Mutations in a minibinder modelled against PilT

The target was the twitching motility protein PilT from Desulfitobacteriaceae.

Target sequence (possibly a single domain): MILHVLSIVLVEAYWVLRKIYNFDKKMILGVFEDFIEADGVELEEDGLVQRVLACFRRVNVDLVDVYLAERSRSPALSVLTWNAEDFRKLECEFYRPQDLR

Starting binder sequence: SNLDLMLEPLDEAIERAEELLEEYEGAGNEEAAEVFRKLVDLLKAARENVRYLRENIDEVSEEEIKRALILSAIYITAFGREAEEIEEAAAQ

This is the structural model for those sequences.
Amino acid sequence: MILHVLSIVLVEAYWVLRKIYNFDKKMILGVFEDFIEADGVELEEDGLVQRVLACFRRVNVDLVDVYLAERSRSPALSVLTWNAEDFRKLECEFYRPQDLR
Amino acid sequence: SNLDLMLEPLDEAIERAEELLEEYEGAGNEEAAEVFRKLVDLLKAARENVRYLRENIDEVSEEEIKRALILSAIYITAFGREAEEIEEAAAQ
């Protein structure tokens, strides 16, 4: 039996594991990496997930923001965010709402 | 404990998934029924693993416990996304 996992599932599960259950980032990422490579699991957008996890390991930015930044690179899009500090660390193209006037 | 904290959302997800499975089987929507049948099986397996670890807490590693809890969260989240998508499709 193959479980098809959407990439957003990992983002949502990470939030719960960090905020509700207080697991540390390294432990969660280790299990995520093992899970996505397990038999019977098929990731949608596997390339995106691999880039997201690699980037997330290197930065102290919420996983959802890393996911958004990596998703914005292909196809090349811009992120609209109030959090310029975090998106500057992600080195993606972004705008604040006031920049669009 | 975190094992105890995880059992409640696992029980809730299983109960809801079984209700959706019965609903879609009764409506003849075999495609949706198959999805929730798979999820019920996975959630129940996760619950039994958590129960096993709780019953054998002195003999299992902290890493095994954390792994089981993280996998349970993944399955609960996957169930939530499937339930939301099916409900949105039905509204169209």

All structures and outcomes were computed, so statements about binding express predicted interface quality, untested by experiment.

1. Ala78Asn, in the binder's third helix, was strongly favored by the calculation over the starting design. The starting binder could not be placed reliably on the target, whereas the mutant docked with Asn78 lightly touching target Leu3, His4, Val5, Leu6 and Val9. Unlike alanine, asparagine can hydrogen-bond to the exposed backbone of a strand such as Leu3 to Val5, although these light contacts alone did not explain so large a gain. This became the best design so far.

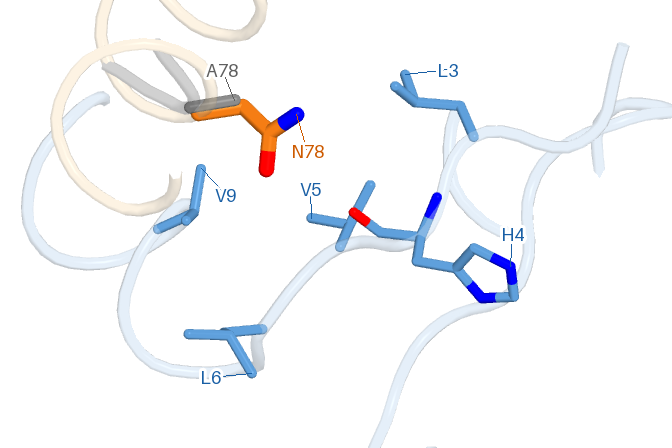
Ala78Asn with target Leu3, His4, Val5, Leu6 and Val9, showing the old side chain in gray, the new one in orange and target residues in blue. These views use one predicted model apiece and draw its polar contacts as dashes; the text counts only contacts that most of the models share.

2. Leu5Ile, in the first helix, was neither favored nor disfavored relative to the best design so far. Both side chains rested against target Tyr21, which suggested that either hydrophobic isomer could cover the aromatic ring. Leucine was kept.

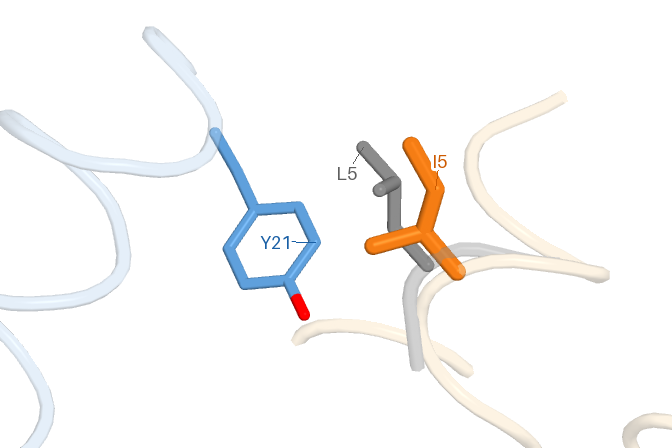
Leu5Ile with target Tyr21.

3. The combination of Leu42Ile in the second helix with Ile70Gln and Glu82Arg in the third was strongly disfavored. The binder adopted a different pose, in which position 42 left target Met1 and Leu3 for Ala13, Val16 and Leu17. Ile70 had sat in a hydrophobic patch formed by target Leu17, Phe23, Met27, Ile28, Val31 and Phe32, but Gln70 made no lasting contact. Position 82 also lost its slight contact with target His4. A polar amide would suit that patch poorly, making Ile70Gln a plausible cause, though it was not tested alone. All three mutations were discarded.

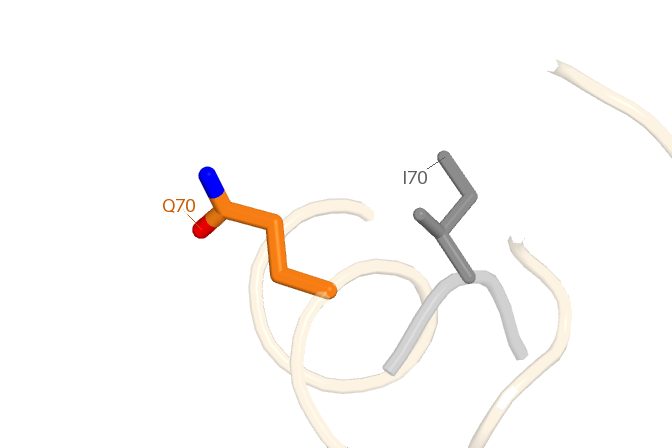
Ile70Gln, with the earlier binder laid onto the new pose and no target residue near enough to be drawn.

4. With Arg81Pro, in the third helix, the design was heavily disfavored. Arg81 had lain against target Ile8 and Val9 and formed a salt bridge with Glu12, whereas the proline variant had no dependable docking position. Proline lacks both a long side chain and the backbone NH needed for helical hydrogen bonding, so it probably distorted the helix as well as removing contacts. Arginine was retained.

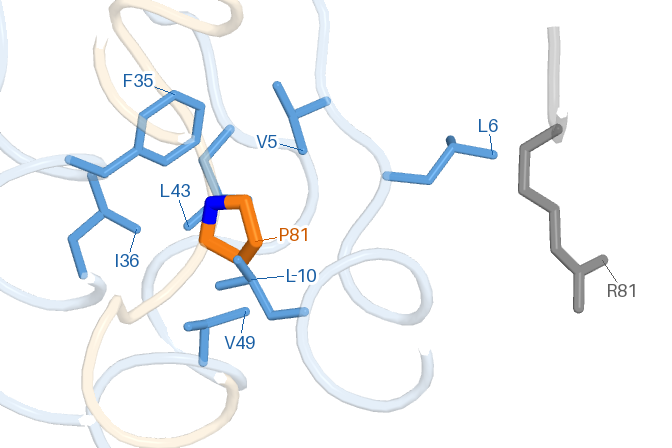
Arg81Pro, with the variant laid onto the earlier pose and target Val5, Leu6, Leu10, Phe35, Ile36, Leu43 and Val49 drawn.

5. The calculation favored Thr77Val, also in the third helix. Threonine had contacted Val9 and Glu12 on a target helix, and valine kept those contacts while adding Ala13. Exchanging a hydroxyl for a methyl group preserves the branched shape, and probably matched the nonpolar surface of target Val9 and Ala13 better. This design, carrying Asn78 and Val77, became the best so far.

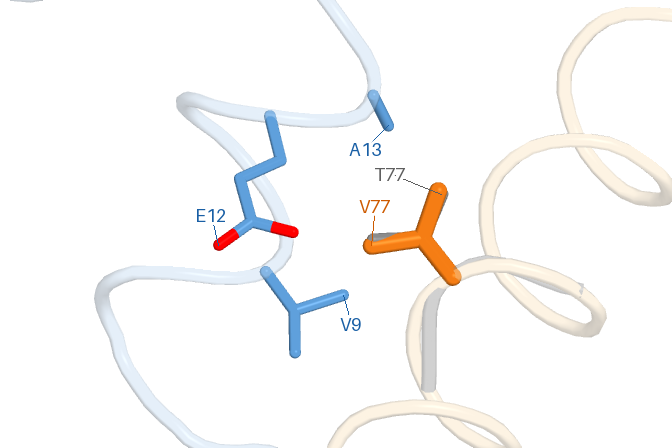
Thr77Val with target Val9, Glu12 and Ala13.

6. Leu39His, in the second helix, left the assessment essentially unchanged. Leucine and histidine each only grazed target Leu3. Elsewhere, binder Asn78 gained a hydrogen bond to the backbone of target His4 and contact with Val5, and binder Arg81 settled against target Glu12, without a net benefit. With so little contact at position 39, there may have been little to lose. The mutation was not adopted.

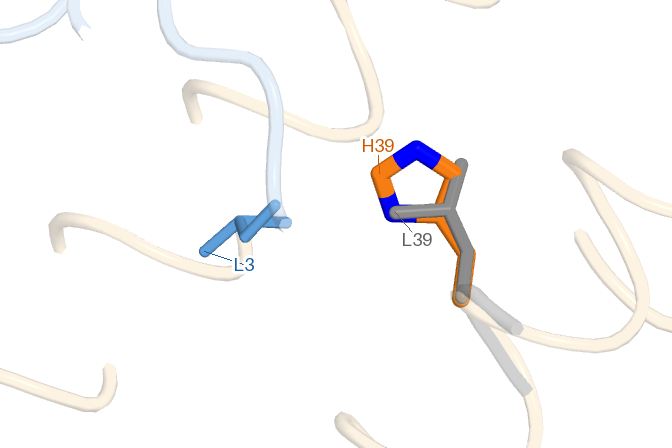
Leu39His with target Leu3.

7. The calculation was indifferent to Glu63Asp, near the start of the third helix. Both acidic residues made only glancing contact with target Met27. Shortening a peripheral side chain while preserving its charge apparently mattered little, and glutamate stayed.

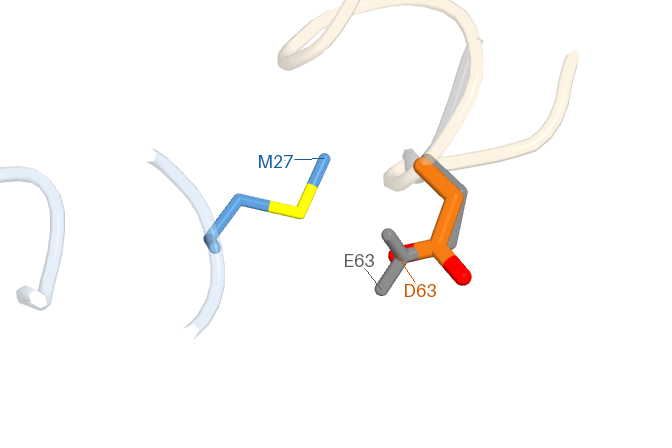
Glu63Asp with target Met27.

8. Leu42Gly, Lys66Arg and Arg67Lys together were strongly disfavored. Glycine in the second helix gave up the contacts of Leu42 with target Met1 and Leu3. In the third helix, Arg66 kept target Met27 but lost Phe23, while Lys67 kept target Val31 but lost the salt bridge to Asp34. Binder Asn2 also lost contact with target Tyr21, although binder Arg81 fitted more closely against target Glu12. Reduced hydrophobic cover, the missing salt bridge and the poor helix propensity of glycine could each have contributed. None of the mutations was kept.

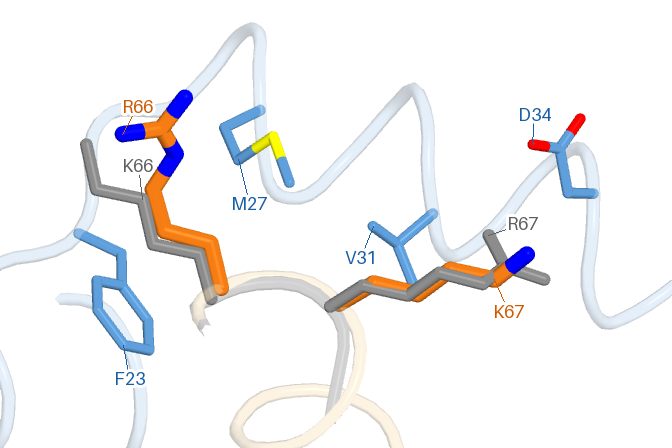
Lys66Arg and Arg67Lys with target Phe23, Met27, Val31 and Asp34.

9. Arg81Phe came out about level with the best design so far. Phenylalanine maintained the contacts with target Ile8 and Val9 and lay against Glu12, but could not form the salt bridge. The charge therefore seemed dispensable when another large side chain covered the same surface, consistent with the proline result arising from backbone distortion or lost packing. Arg81 remained.

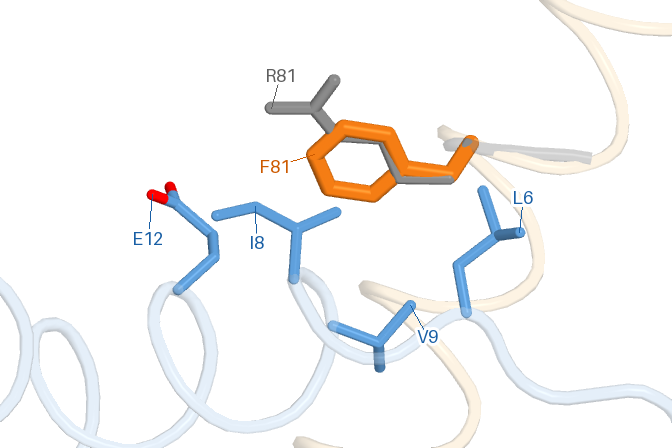
Arg81Phe with target Leu6, Ile8, Val9 and Glu12.

10. A design combining Lys66Arg, Val77Leu and Asn78Glu, all in the third helix, was sharply disfavored. It could not be docked with confidence. Previously, Lys66 had contacted target Phe23 and Met27, Val77 had fitted against target Val9, Glu12 and Ala13, and Asn78 had brushed target Leu3 to Leu6 and Val9. Leucine may have been too bulky at position 77, or the longer, charged glutamate unsuited to the target strand. The effects could not be separated, and the design was set aside.

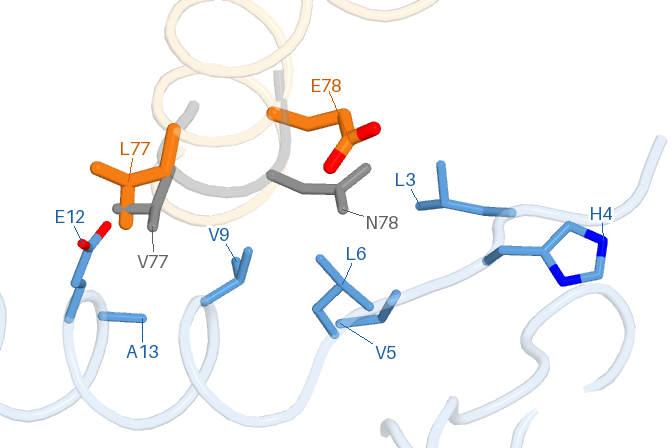
Val77Leu and Asn78Glu with target Leu3, His4, Val5, Leu6, Val9, Glu12 and Ala13.

11. Lys38Val and Asp41His in the second helix, combined with Glu85Arg in the third, were favored. Lys38 had touched only target Met1, whereas Val38 also reached Leu3. His41 contacted target Met1, where aspartate had made no persistent contact, and Arg85 gave up the contact of Glu85 with target Leu6. In addition, binder Leu39 closed onto target Leu3, and binder Asn78 hydrogen-bonded to the backbone of target His4. Less charged side chains probably suited the target's hydrophobic N-terminus, though no single mutation could be credited. All three were carried into the new best design so far.

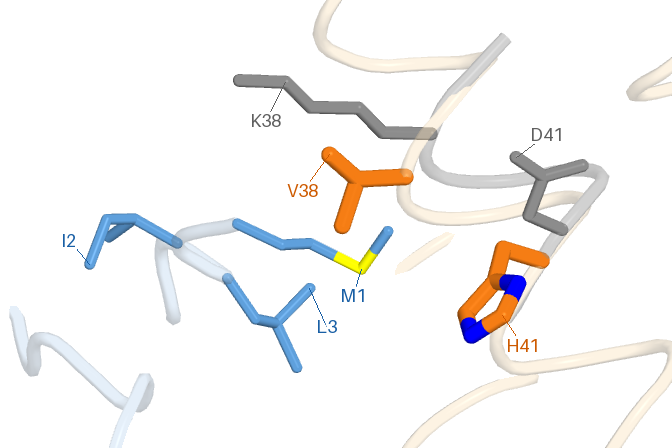
Lys38Val and Asp41His with target Met1, Ile2 and Leu3.

12. The calculation strongly disfavored the third-helix set Arg67Glu, Ala73Thr and Ile74Asn. No reliable complex emerged. Arg67 had contacted target Val31 and paired with Asp34, which glutamate would be expected to repel. Ala73 had rested against target Leu17, and Ile74 against target Leu10, Phe32 and Phe35, all nonpolar surfaces that offer little to a hydroxyl or an amide. Any of these mismatches might have been responsible, and the earlier residues were retained.

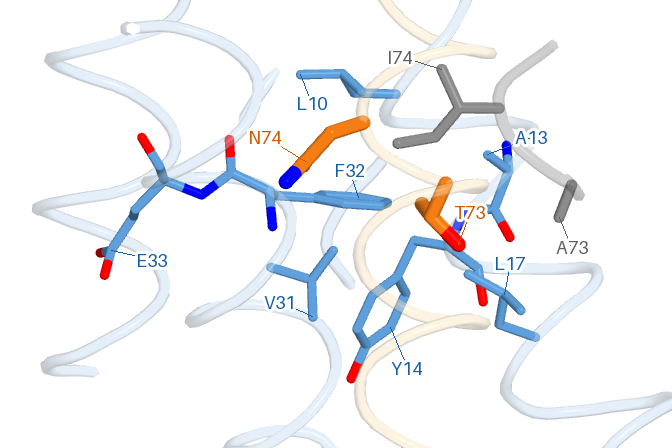
Ile74Asn and Ala73Thr, with the variant laid onto the earlier pose and target Leu10, Ala13, Tyr14, Leu17, Val31, Phe32 and Glu33 drawn.

13. Leu39His, repeated on the background from design 11, was disfavored. Leu39 now sat firmly against target Leu3, while histidine barely reached it, and a new contact between binder Asn78 and target Val5 did not compensate. The contrast with design 6 suggested that leucine became valuable once it made a real hydrophobic contact. It was kept.

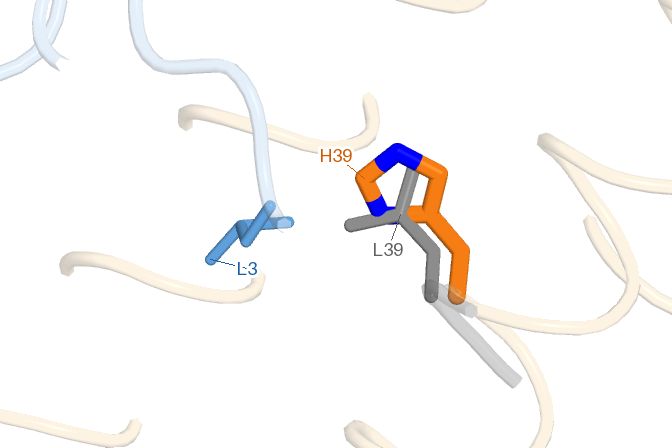
Leu39His with target Leu3.

14. Asn2Trp in the first helix, with Ile74Leu and Val77Ile in the third, was disfavored by the calculation. Tryptophan contacted target Tyr21 just as asparagine had. Leu74 kept target Phe32 and Phe35 but exchanged Leu10 for Ala13, and Ile77 added target Val16 to the contacts valine had made. The loss of Leu10 or crowding at position 77 may have outweighed the extra hydrophobic surface, but neither was isolated. The mutations were dropped.

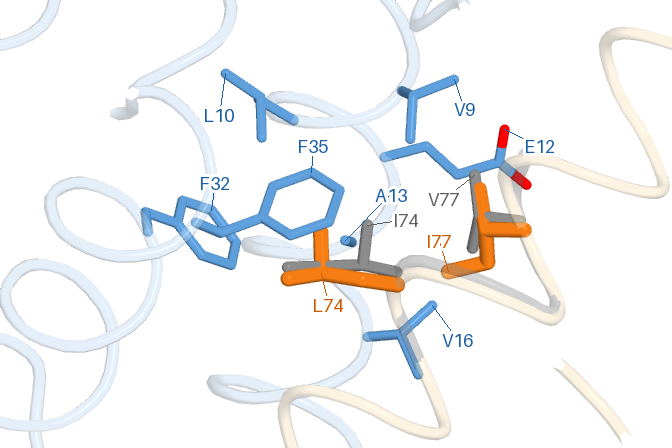
Ile74Leu and Val77Ile with target Val9, Leu10, Glu12, Ala13, Val16, Phe32 and Phe35.

15. Leu3Met and Pro9Arg in the binder's first helix, together with Asn49Lys in its second, were favored. The contacts did not explain this: binder positions 3 and 49 made no sustained contact before or after, and position 9 only skimmed target Tyr21 in both designs. Arginine and lysine suit helices better than proline and asparagine, so the binder's own fold may have benefited. This became the best design so far.

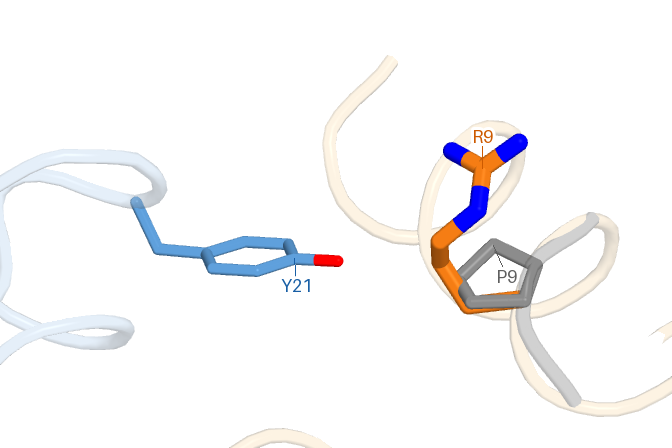
Pro9Arg with target Tyr21.

16. For Lys66Arg, Leu69Met and Arg85Tyr, all in the third helix, the calculation showed no clear preference. Arg66 contacted target Phe23 and Met27 as lysine had, and Met69 added target Tyr21 to the contact with Phe23. Tyr85 reached target Leu6, which arginine had not, and binder Asn2 gained a hydrogen bond to the backbone of target Tyr21. These additions at the margins of the interface apparently brought no net advantage, and the mutations were not adopted.

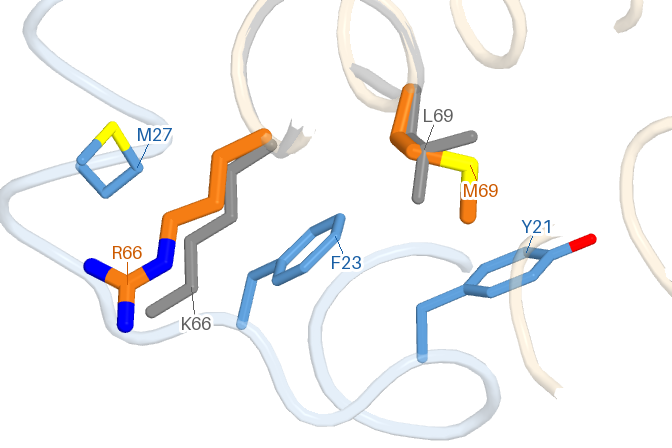
Lys66Arg and Leu69Met with target Tyr21, Phe23 and Met27.

Design 15 was the best overall. It carried Leu3Met, Pro9Arg, Lys38Val, Asp41His, Asn49Lys, Thr77Val, Ala78Asn and Glu85Arg, had a confidently predicted interface, and was strongly favored over the start.

Final binder sequence: SNMDLMLERLDEAIERAEELLEEYEGAGNEEAAEVFRVLVHLLKAAREKVRYLRENIDEVSEEEIKRALILSAIYIVNFGREAERIEEAAAQ

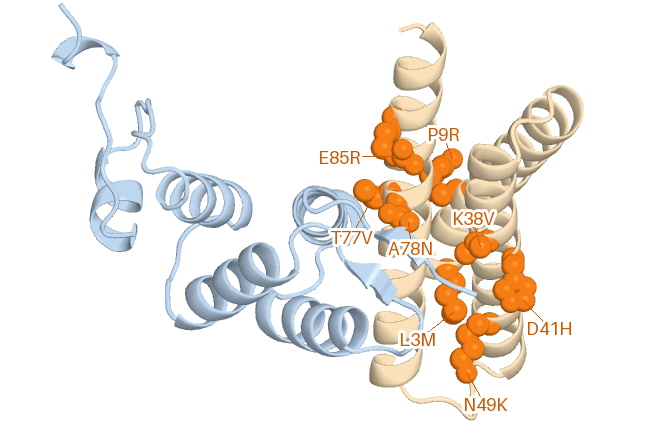
The final complex, with the target in pale blue, the binder in pale orange and side chains that differ from the start as orange spheres.

Overall, the predictions favored a largely hydrophobic third helix laid across the target's helical face. Binder Ile70, Leu71, Ala73 and Ile74 covered the nonpolar patch that includes target Leu10, Leu17, Val31, Phe32 and Phe35, while binder Lys66 and Leu69 met target Phe23. Single mutations supported a compact nonpolar valine at position 77 and asparagine at 78, which in the final model hydrogen-bonded to the backbone of target His4. Position 81 accepted either arginine or phenylalanine over target Ile8 and Val9, and binder Arg67 supplied a salt bridge to target Asp34.

On the flanks, the favored arrangement placed binder Val38, Leu39, His41 and Leu42 over target Met1 and Leu3, and binder Asn2, Leu5 and Met6 against target Tyr21. The predictions argued against proline at position 81 and against histidine at 39 once leucine was in close contact there. With less certainty, because the mutations came in groups, they also disfavored polar residues at 70, 73 and 74, glutamate at 67 or 78, glycine at 42 and side chains larger than valine at 77.